Biochemist: What are we starting from, and how does it sit?

Structural biologist: A 76-residue helical minibinder, with no dependable placement on its target, the UPF0235 protein W02_18180 from an unclassified Nitrospira. Every structure and binding outcome here is computed rather than measured.

Biochemist: The target sequence is MNHDMIVETEDGAVLRVQVQPRGSRTECVGRQGDALKIRTVSPPVDGMANEELIRFLASALTVPRAAVTIQSGSQSRQKRVKIRGVTAQYIAGRLIPKEREP

The starting binder is SYYDYFKRLLERYERQLEEMDPEEARKARQVFVYYKNDLEDLEELEEGDENYEDEVETLLYLKELLDMYINSYFNR

Backbone model:
């Protein structure tokens, strides 16, 4: 399940995101199926939710905004987000809770 | 049901958006795309699913946004 969330590519990775355009702040909520649920503070108007998602991910992953693009689902709550210059393991470590500690 | 409620609103929104000046309807139409897609996802969820209530809350928020843009136009 978690490995379907992030697909590594030659120059980065693609993250499946489920956007919830509702919240008091932008935050990662956790896993939901094969996607990472992220609440956004911005309404889905004039690309505001997409811009907020890009800003949030760039900050959380410590990459330039230019490295983060919405590959598909621009008008949908289900999105595939390309992040260049990072590995799937890096994204998982920063955004998905670790389950290593028995 | 929440689905039936939101579906009836969807049909009303479609009619209202068609009556609006396209420039004035632009923002509402952007919200409506999310509303329509989220309603489709709600249709596939069972009321016992923990994601069901999250979808209802999201649709209620989207409804408030749609009502705001549409009512602002027709109440001018």
């Amino acid at each position: 399940m978690n490995h379907d969330m992030i697909v590594e590519t030659e120059d980065g990775a693609v993250l499946r995101v489920q956007v919830q355009p509702r919240g008091s702040r932008t935050e990662c909520v956790g896993r939901q199926g094969d996607a990472l649920k992220i609440r956004t503070v911005s309404p889905p108007v004039d690309g505001m939710a997409n811009e907020e998602l890009i800003r949030f991910l760039a900050s959380a992953l410590t990459v330039p905004r230019a490295a983060v693009t919405i590959q598909s689902g621009s008008q949908s709550r289900q999105k595939r987000v390309k992040i260049r210059g990072v590995t799937a393991q890096y994204i998982a470590g920063r955004l998905i809770p670790k389950e290593r500690e028995p | 049901s929440y689905y039936d409620y939101f579906k009836r609103l969807l049909e009303r929104y479609e009619r209202q958006l068609e009556e609006m000046d396209p420039e004035e309807a632009r923002k509402a139409r952007q919200v409506f795309v999310y509303y329509k897609n989220d309603l489709e996802d709600l249709e596939e969820l069972e009321e016992g699913d923990e994601n069901y209530e999250d979808e209802v809350e999201t649709l209620l928020y989207l409804k408030e946004l749609l009502d705001m843009y549409i009512n602002s136009y027709f109440n001018r």

Tell me whether the first mutation, lysine 27 to histidine in the binder's second helix, affects binding.

Structural biologist: It doesn't appear to in the prediction. Neither version settles into a reliable position, so there are no contacts to compare. The starting design remains the parent sequence, our best so far.

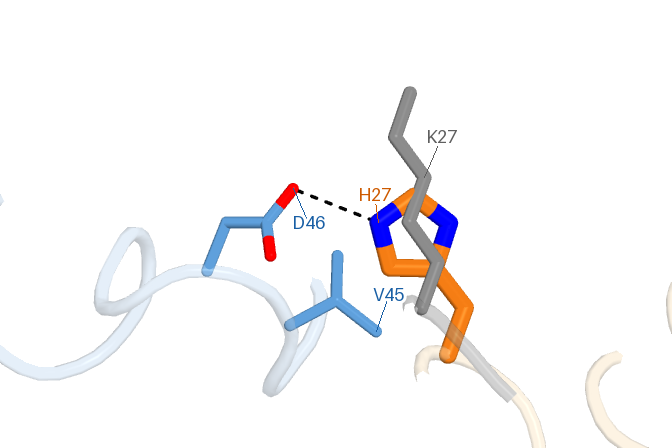
Lysine 27 to histidine, with the old side chain in gray, the new in orange, and target Val45 and Asp46 in blue. Only one of the repeated predictions is pictured each time, with dashes for its possible hydrogen bonds; the text follows the consensus of the predictions, so the two can differ.

Biochemist: With aspartate 54 to methionine, in the third helix, is binding tightened or loosened?

Structural biologist: Seemingly neither, as modelled. The methionine rests against target Gln20, but that brings no overall benefit, and Asp54 stays.

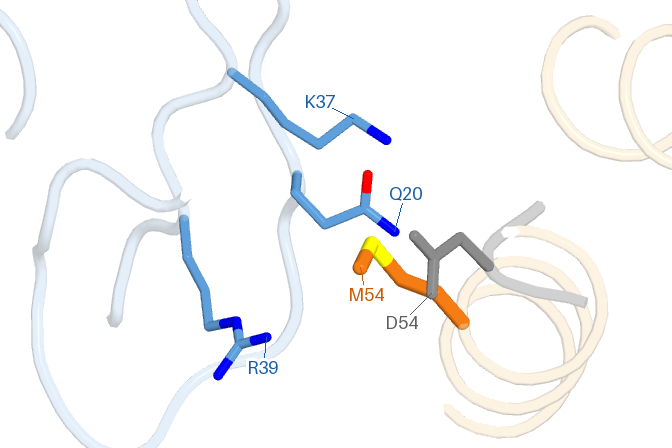
Aspartate 54 to methionine, with target Gln20, Lys37 and Arg39.

Biochemist: Would leucine 62 to tyrosine, in the same helix, be a gain or a loss?

Structural biologist: A large predicted gain. The leucine version has no clear docking position, whereas Tyr62 packs against target Pro44 and Arg77. A broad aromatic ring suits both a proline ring and arginine's long side chain, so it probably anchors the binder. Tyr62 joins the parent sequence.

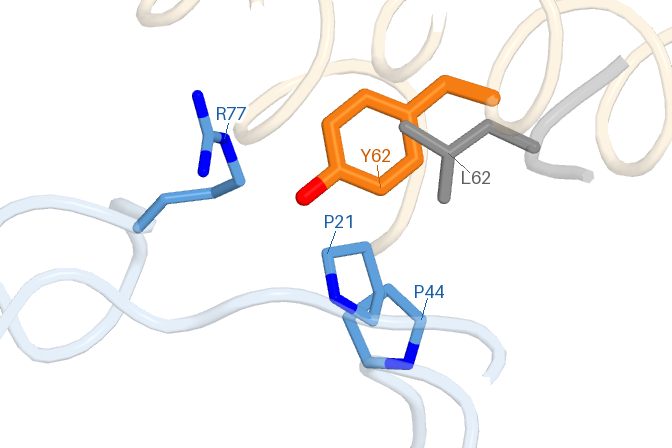
Leucine 62 to tyrosine, with target Pro21, Pro44 and Arg77.

Biochemist: Up, down or flat: what does valine 31 to glutamine, in the second helix, do to binding?

Structural biologist: Predicted binding goes sharply down. Valine only grazes target Pro44 and Val45, yet with glutamine the binder loses its defined position. So light a contact hardly explains that; perhaps a longer, polar side chain fits poorly beside this nonpolar patch. Val31 stays.

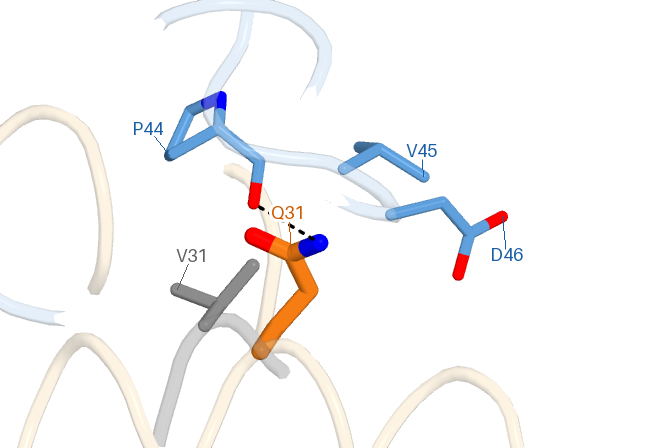
Valine 31 to glutamine, with target Pro44, Val45 and Asp46.

Biochemist: Should aspartate 54 to valine go into an affinity-maturation round?

Structural biologist: No, it is predicted to undermine binding badly. In the current parent sequence, Asp54 forms salt bridges with target Lys37 and Arg77. Valine can make neither, and the docking becomes uncertain. Methionine also removed the charge, but in a design that had no settled interface to lose.

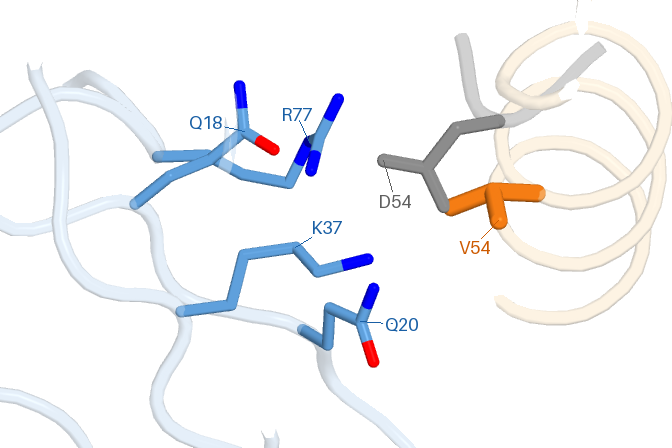
Aspartate 54 to valine, with target Gln18, Gln20, Lys37 and Arg77.

Biochemist: If we introduced tyrosine 34 to lysine, in the second helix, should we expect improvement?

Structural biologist: No, expect a steep decline. Tyr34 lies against target Pro44, Gln75 and Ser76 and hydrogen-bonds to the backbone of target Ser74. Lysine leaves no reliable arrangement, plausibly because it removes the ring and brings positive charge to an already basic region. We keep the tyrosine.

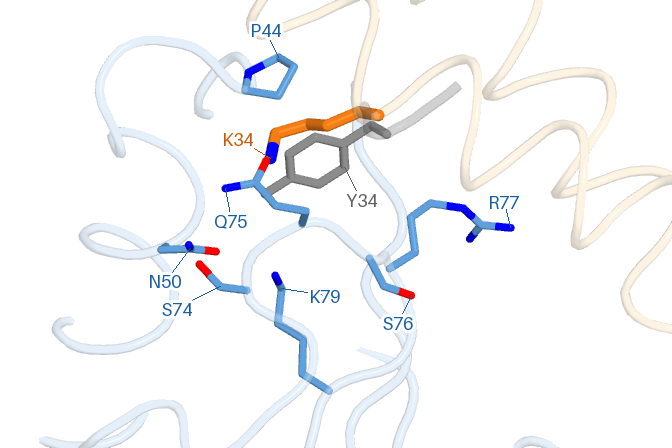
Tyrosine 34 to lysine, with target residues including Pro44, Ser74, Gln75 and Ser76.

Biochemist: Does threonine 58 to serine, in the third helix, affect binding?

Structural biologist: It seems to: predicted binding improves. Serine preserves threonine's packing on target Pro21 and Arg77 and adds hydrogen bonds to target Gln20 and Arg77. Binder Glu50 now meets target Gln32, while binder Asp54 gives up its Arg77 salt bridge and gains hydrogen bonds to target Gln18 and, through its backbone, Gln20. Losing a methyl group may let the helix settle more comfortably. Ser58 is carried forward.

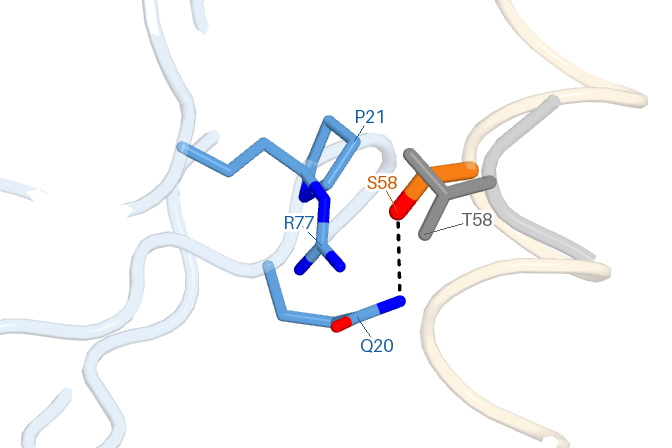
Threonine 58 to serine, with target Gln20, Pro21 and Arg77.

Biochemist: Does glutamine 30 to glutamate, in the second helix, tighten or loosen binding?

Structural biologist: Neither, by the look of the prediction. Both pack on target Val45 and hydrogen-bond to the backbone of target Asp46. Glutamate swaps a further hydrogen bond to Asp46 for a close approach of like charges, while binder Leu65 gains packing on target Pro44. These effects may cancel. Gln30 remains.

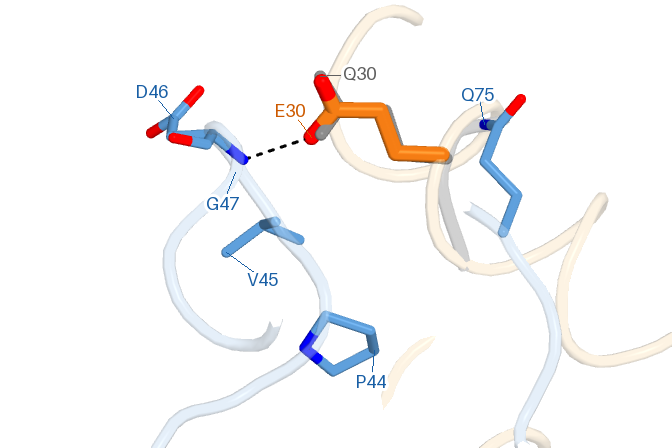
Glutamine 30 to glutamate, with target residues including Val45 and Asp46.

Biochemist: Is glutamate 55 to aspartate, in the third helix, a gain or a loss?

Structural biologist: A computed gain. Either acid forms a salt bridge with target Arg77. The hydrogen bond to target Gln18 passes from binder Asp54 to Asn51, and binder Ser58 loses its bond to target Gln20. The shorter acid may hold the arginine more favorably, though the contacts don't establish that. Asp55 enters the parent sequence.

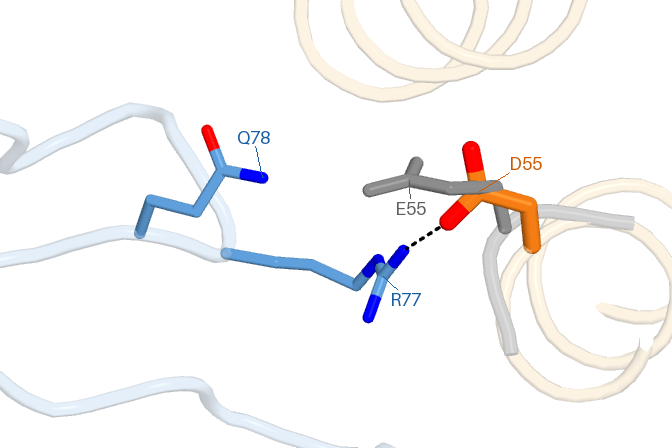
Glutamate 55 to aspartate, with target Arg77 and Gln78.

Biochemist: Up, down or flat for leucine 65 to phenylalanine, further along that helix?

Structural biologist: Far down, in the prediction. Leucine just brushes target Pro43 and Pro44. Phenylalanine packs more fully on Pro43, but binder Asn51 loses its hydrogen bond to target Gln18. The bulkier ring may shift the whole helix, so Leu65 stays.

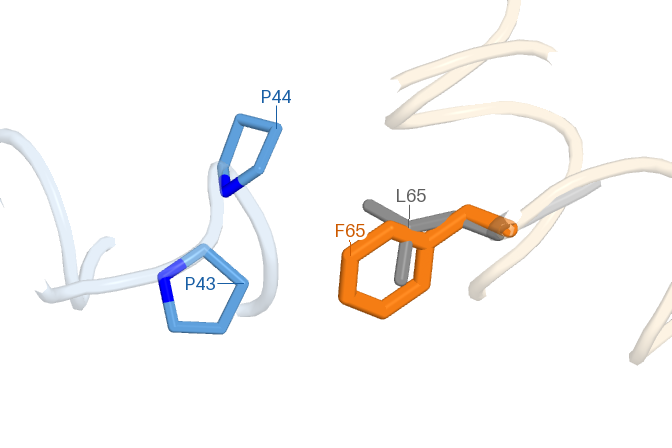
Leucine 65 to phenylalanine, with target Pro43 and Pro44.

Biochemist: Does glutamate 50 to histidine, in the loop before the third helix, belong in a maturation round?

Structural biologist: It's optional, since predicted binding seems unaffected. Glutamate's packing on target Gln32 fades to a light touch, and binder Asp54 regains its hydrogen bond to target Gln18. The loop contact looks dispensable, but Glu50 remains.

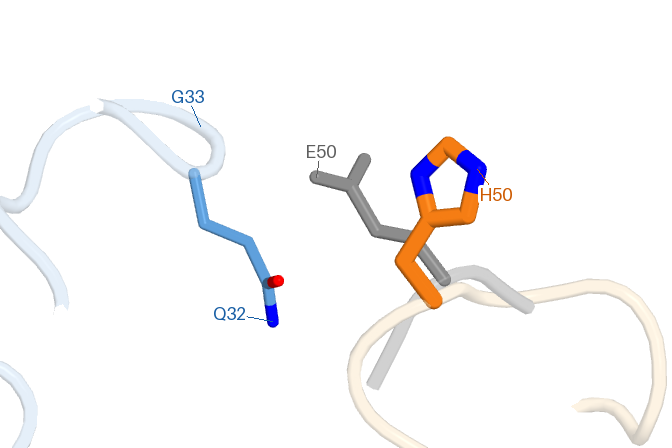
Glutamate 50 to histidine, with target Gln32 and Gly33.

Biochemist: Should we expect improvement from asparagine 51 to serine, at the start of the third helix?

Structural biologist: No, expect no meaningful change. Asparagine hydrogen-bonds to target Gln18 and Gln32, which the shorter serine scarcely reaches. Those bonds apparently contribute little, perhaps because water can replace them. The parent sequence is unchanged.

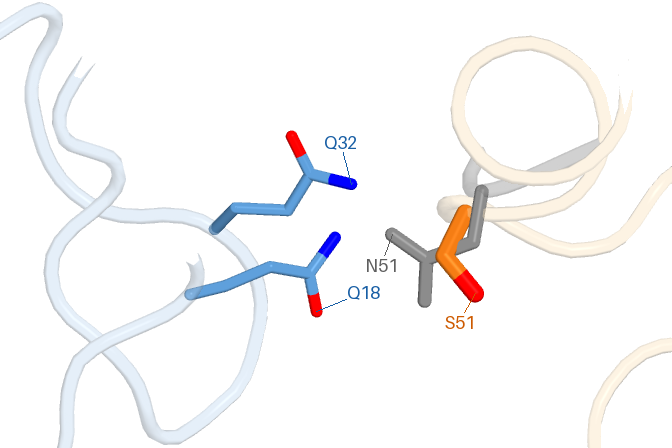
Asparagine 51 to serine, with target Gln18 and Gln32.

Biochemist: Tell me whether aspartate 38 to glutamine, in the second helix, affects binding.

Structural biologist: It seems to: modelled binding weakens greatly. Asp38 packs against target Arg77 and forms a salt bridge with it, whereas neutral glutamine makes only faint contact. Hydrogen bonds also vanish from binder Asp41, Asn51 and Asp54 to target Gln78, Gln18 and Gln20, respectively. The charge pair probably steadies the wider interface, and we keep it.

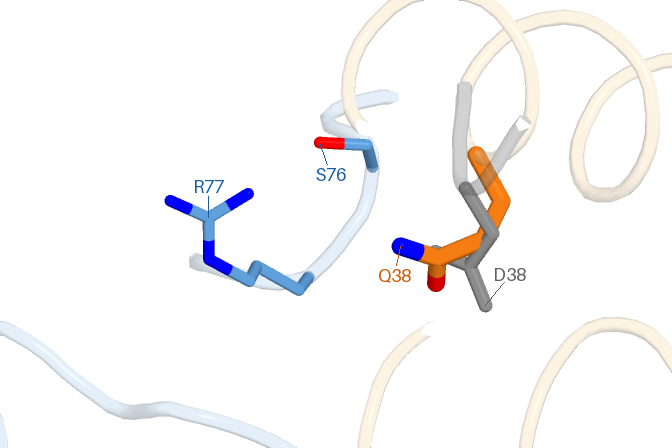
Aspartate 38 to glutamine, with target Ser76 and Arg77.

Biochemist: With aspartate 55 to lysine, is binding tighter or looser?

Structural biologist: Much looser, as predicted. The salt bridge to target Arg77 goes, along with any convincing placement. Both acids pair with that arginine, while lysine would presumably repel it. Asp55 stays.

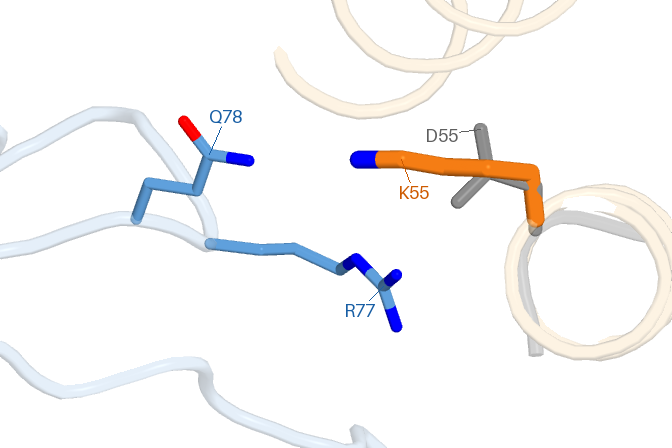
Aspartate 55 to lysine, with target Arg77 and Gln78.

Biochemist: Would asparagine 51 to tyrosine be a gain or a loss?

Structural biologist: Neither is predicted. Packing on target Gln32 replaces asparagine's hydrogen bonds, and binder Tyr34 loses a hydrogen bond to target Lys79. Position 51 seems to tolerate both small and large side chains. Asn51 is retained.

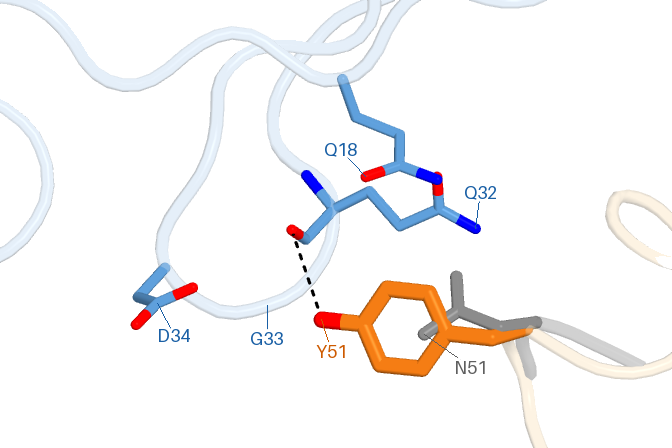
Asparagine 51 to tyrosine, with target residues including Gln18 and Gln32.

Biochemist: Up, down or flat for glutamate 57 to serine, in the third helix?

Structural biologist: Flat, as computed. Glutamate skims target Gln20, Pro21 and Arg39, and serine only Gln20. Binder Asp54 loses its backbone hydrogen bond to Gln20 at no evident cost. Position 57 looks peripheral, and Glu57 stays.

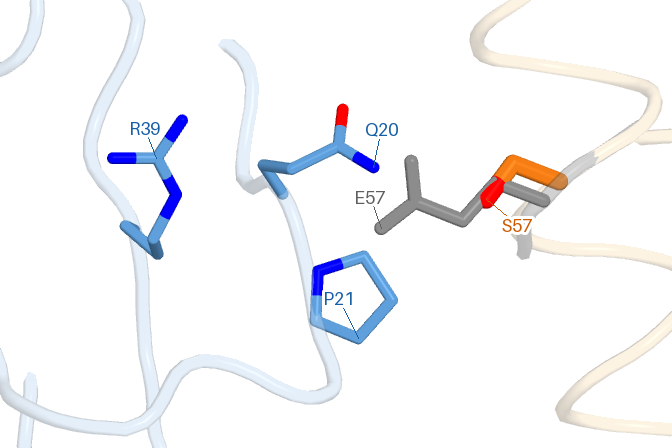
Glutamate 57 to serine, with target Gln20, Pro21 and Arg39.

Biochemist: Which design is best overall?

Structural biologist: The one combining leucine 62 to tyrosine, threonine 58 to serine and glutamate 55 to aspartate. It is predicted to bind far better than the starting design, through a confidently modelled interface.

Its sequence is SYYDYFKRLLERYERQLEEMDPEEARKARQVFVYYKNDLEDLEELEEGDENYEDDVESLLYYKELLDMYINSYFNR

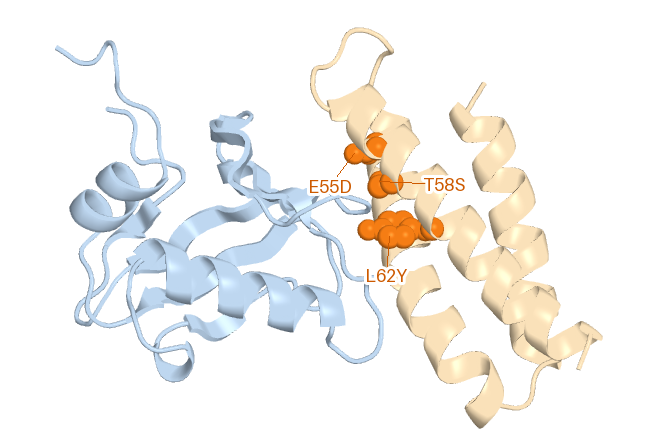
The whole final complex, with the target in pale blue, the binder in pale orange, and side chains that differ from the start as orange spheres.

Biochemist: So what does this target want from a binder?

Structural biologist: The predictions favor surrounding target Arg77 with aspartates at binder positions 38 and 55, a small hydroxyl side chain at 58, and tyrosine at 62. Tyr62 also covers target Pro21 and Pro44, with Tyr34 packing on Pro44 and the loop around Gln75. Binder position 54 favors an acid facing target Lys37.

Binder positions 30, 50, 51 and 57 tolerate the substitutions tried. The predictions argue against removing the acids at 38 and 54, placing lysine at 34 or 55, or replacing the aliphatic side chains beside the target's prolines with glutamine at 31 or phenylalanine at 65.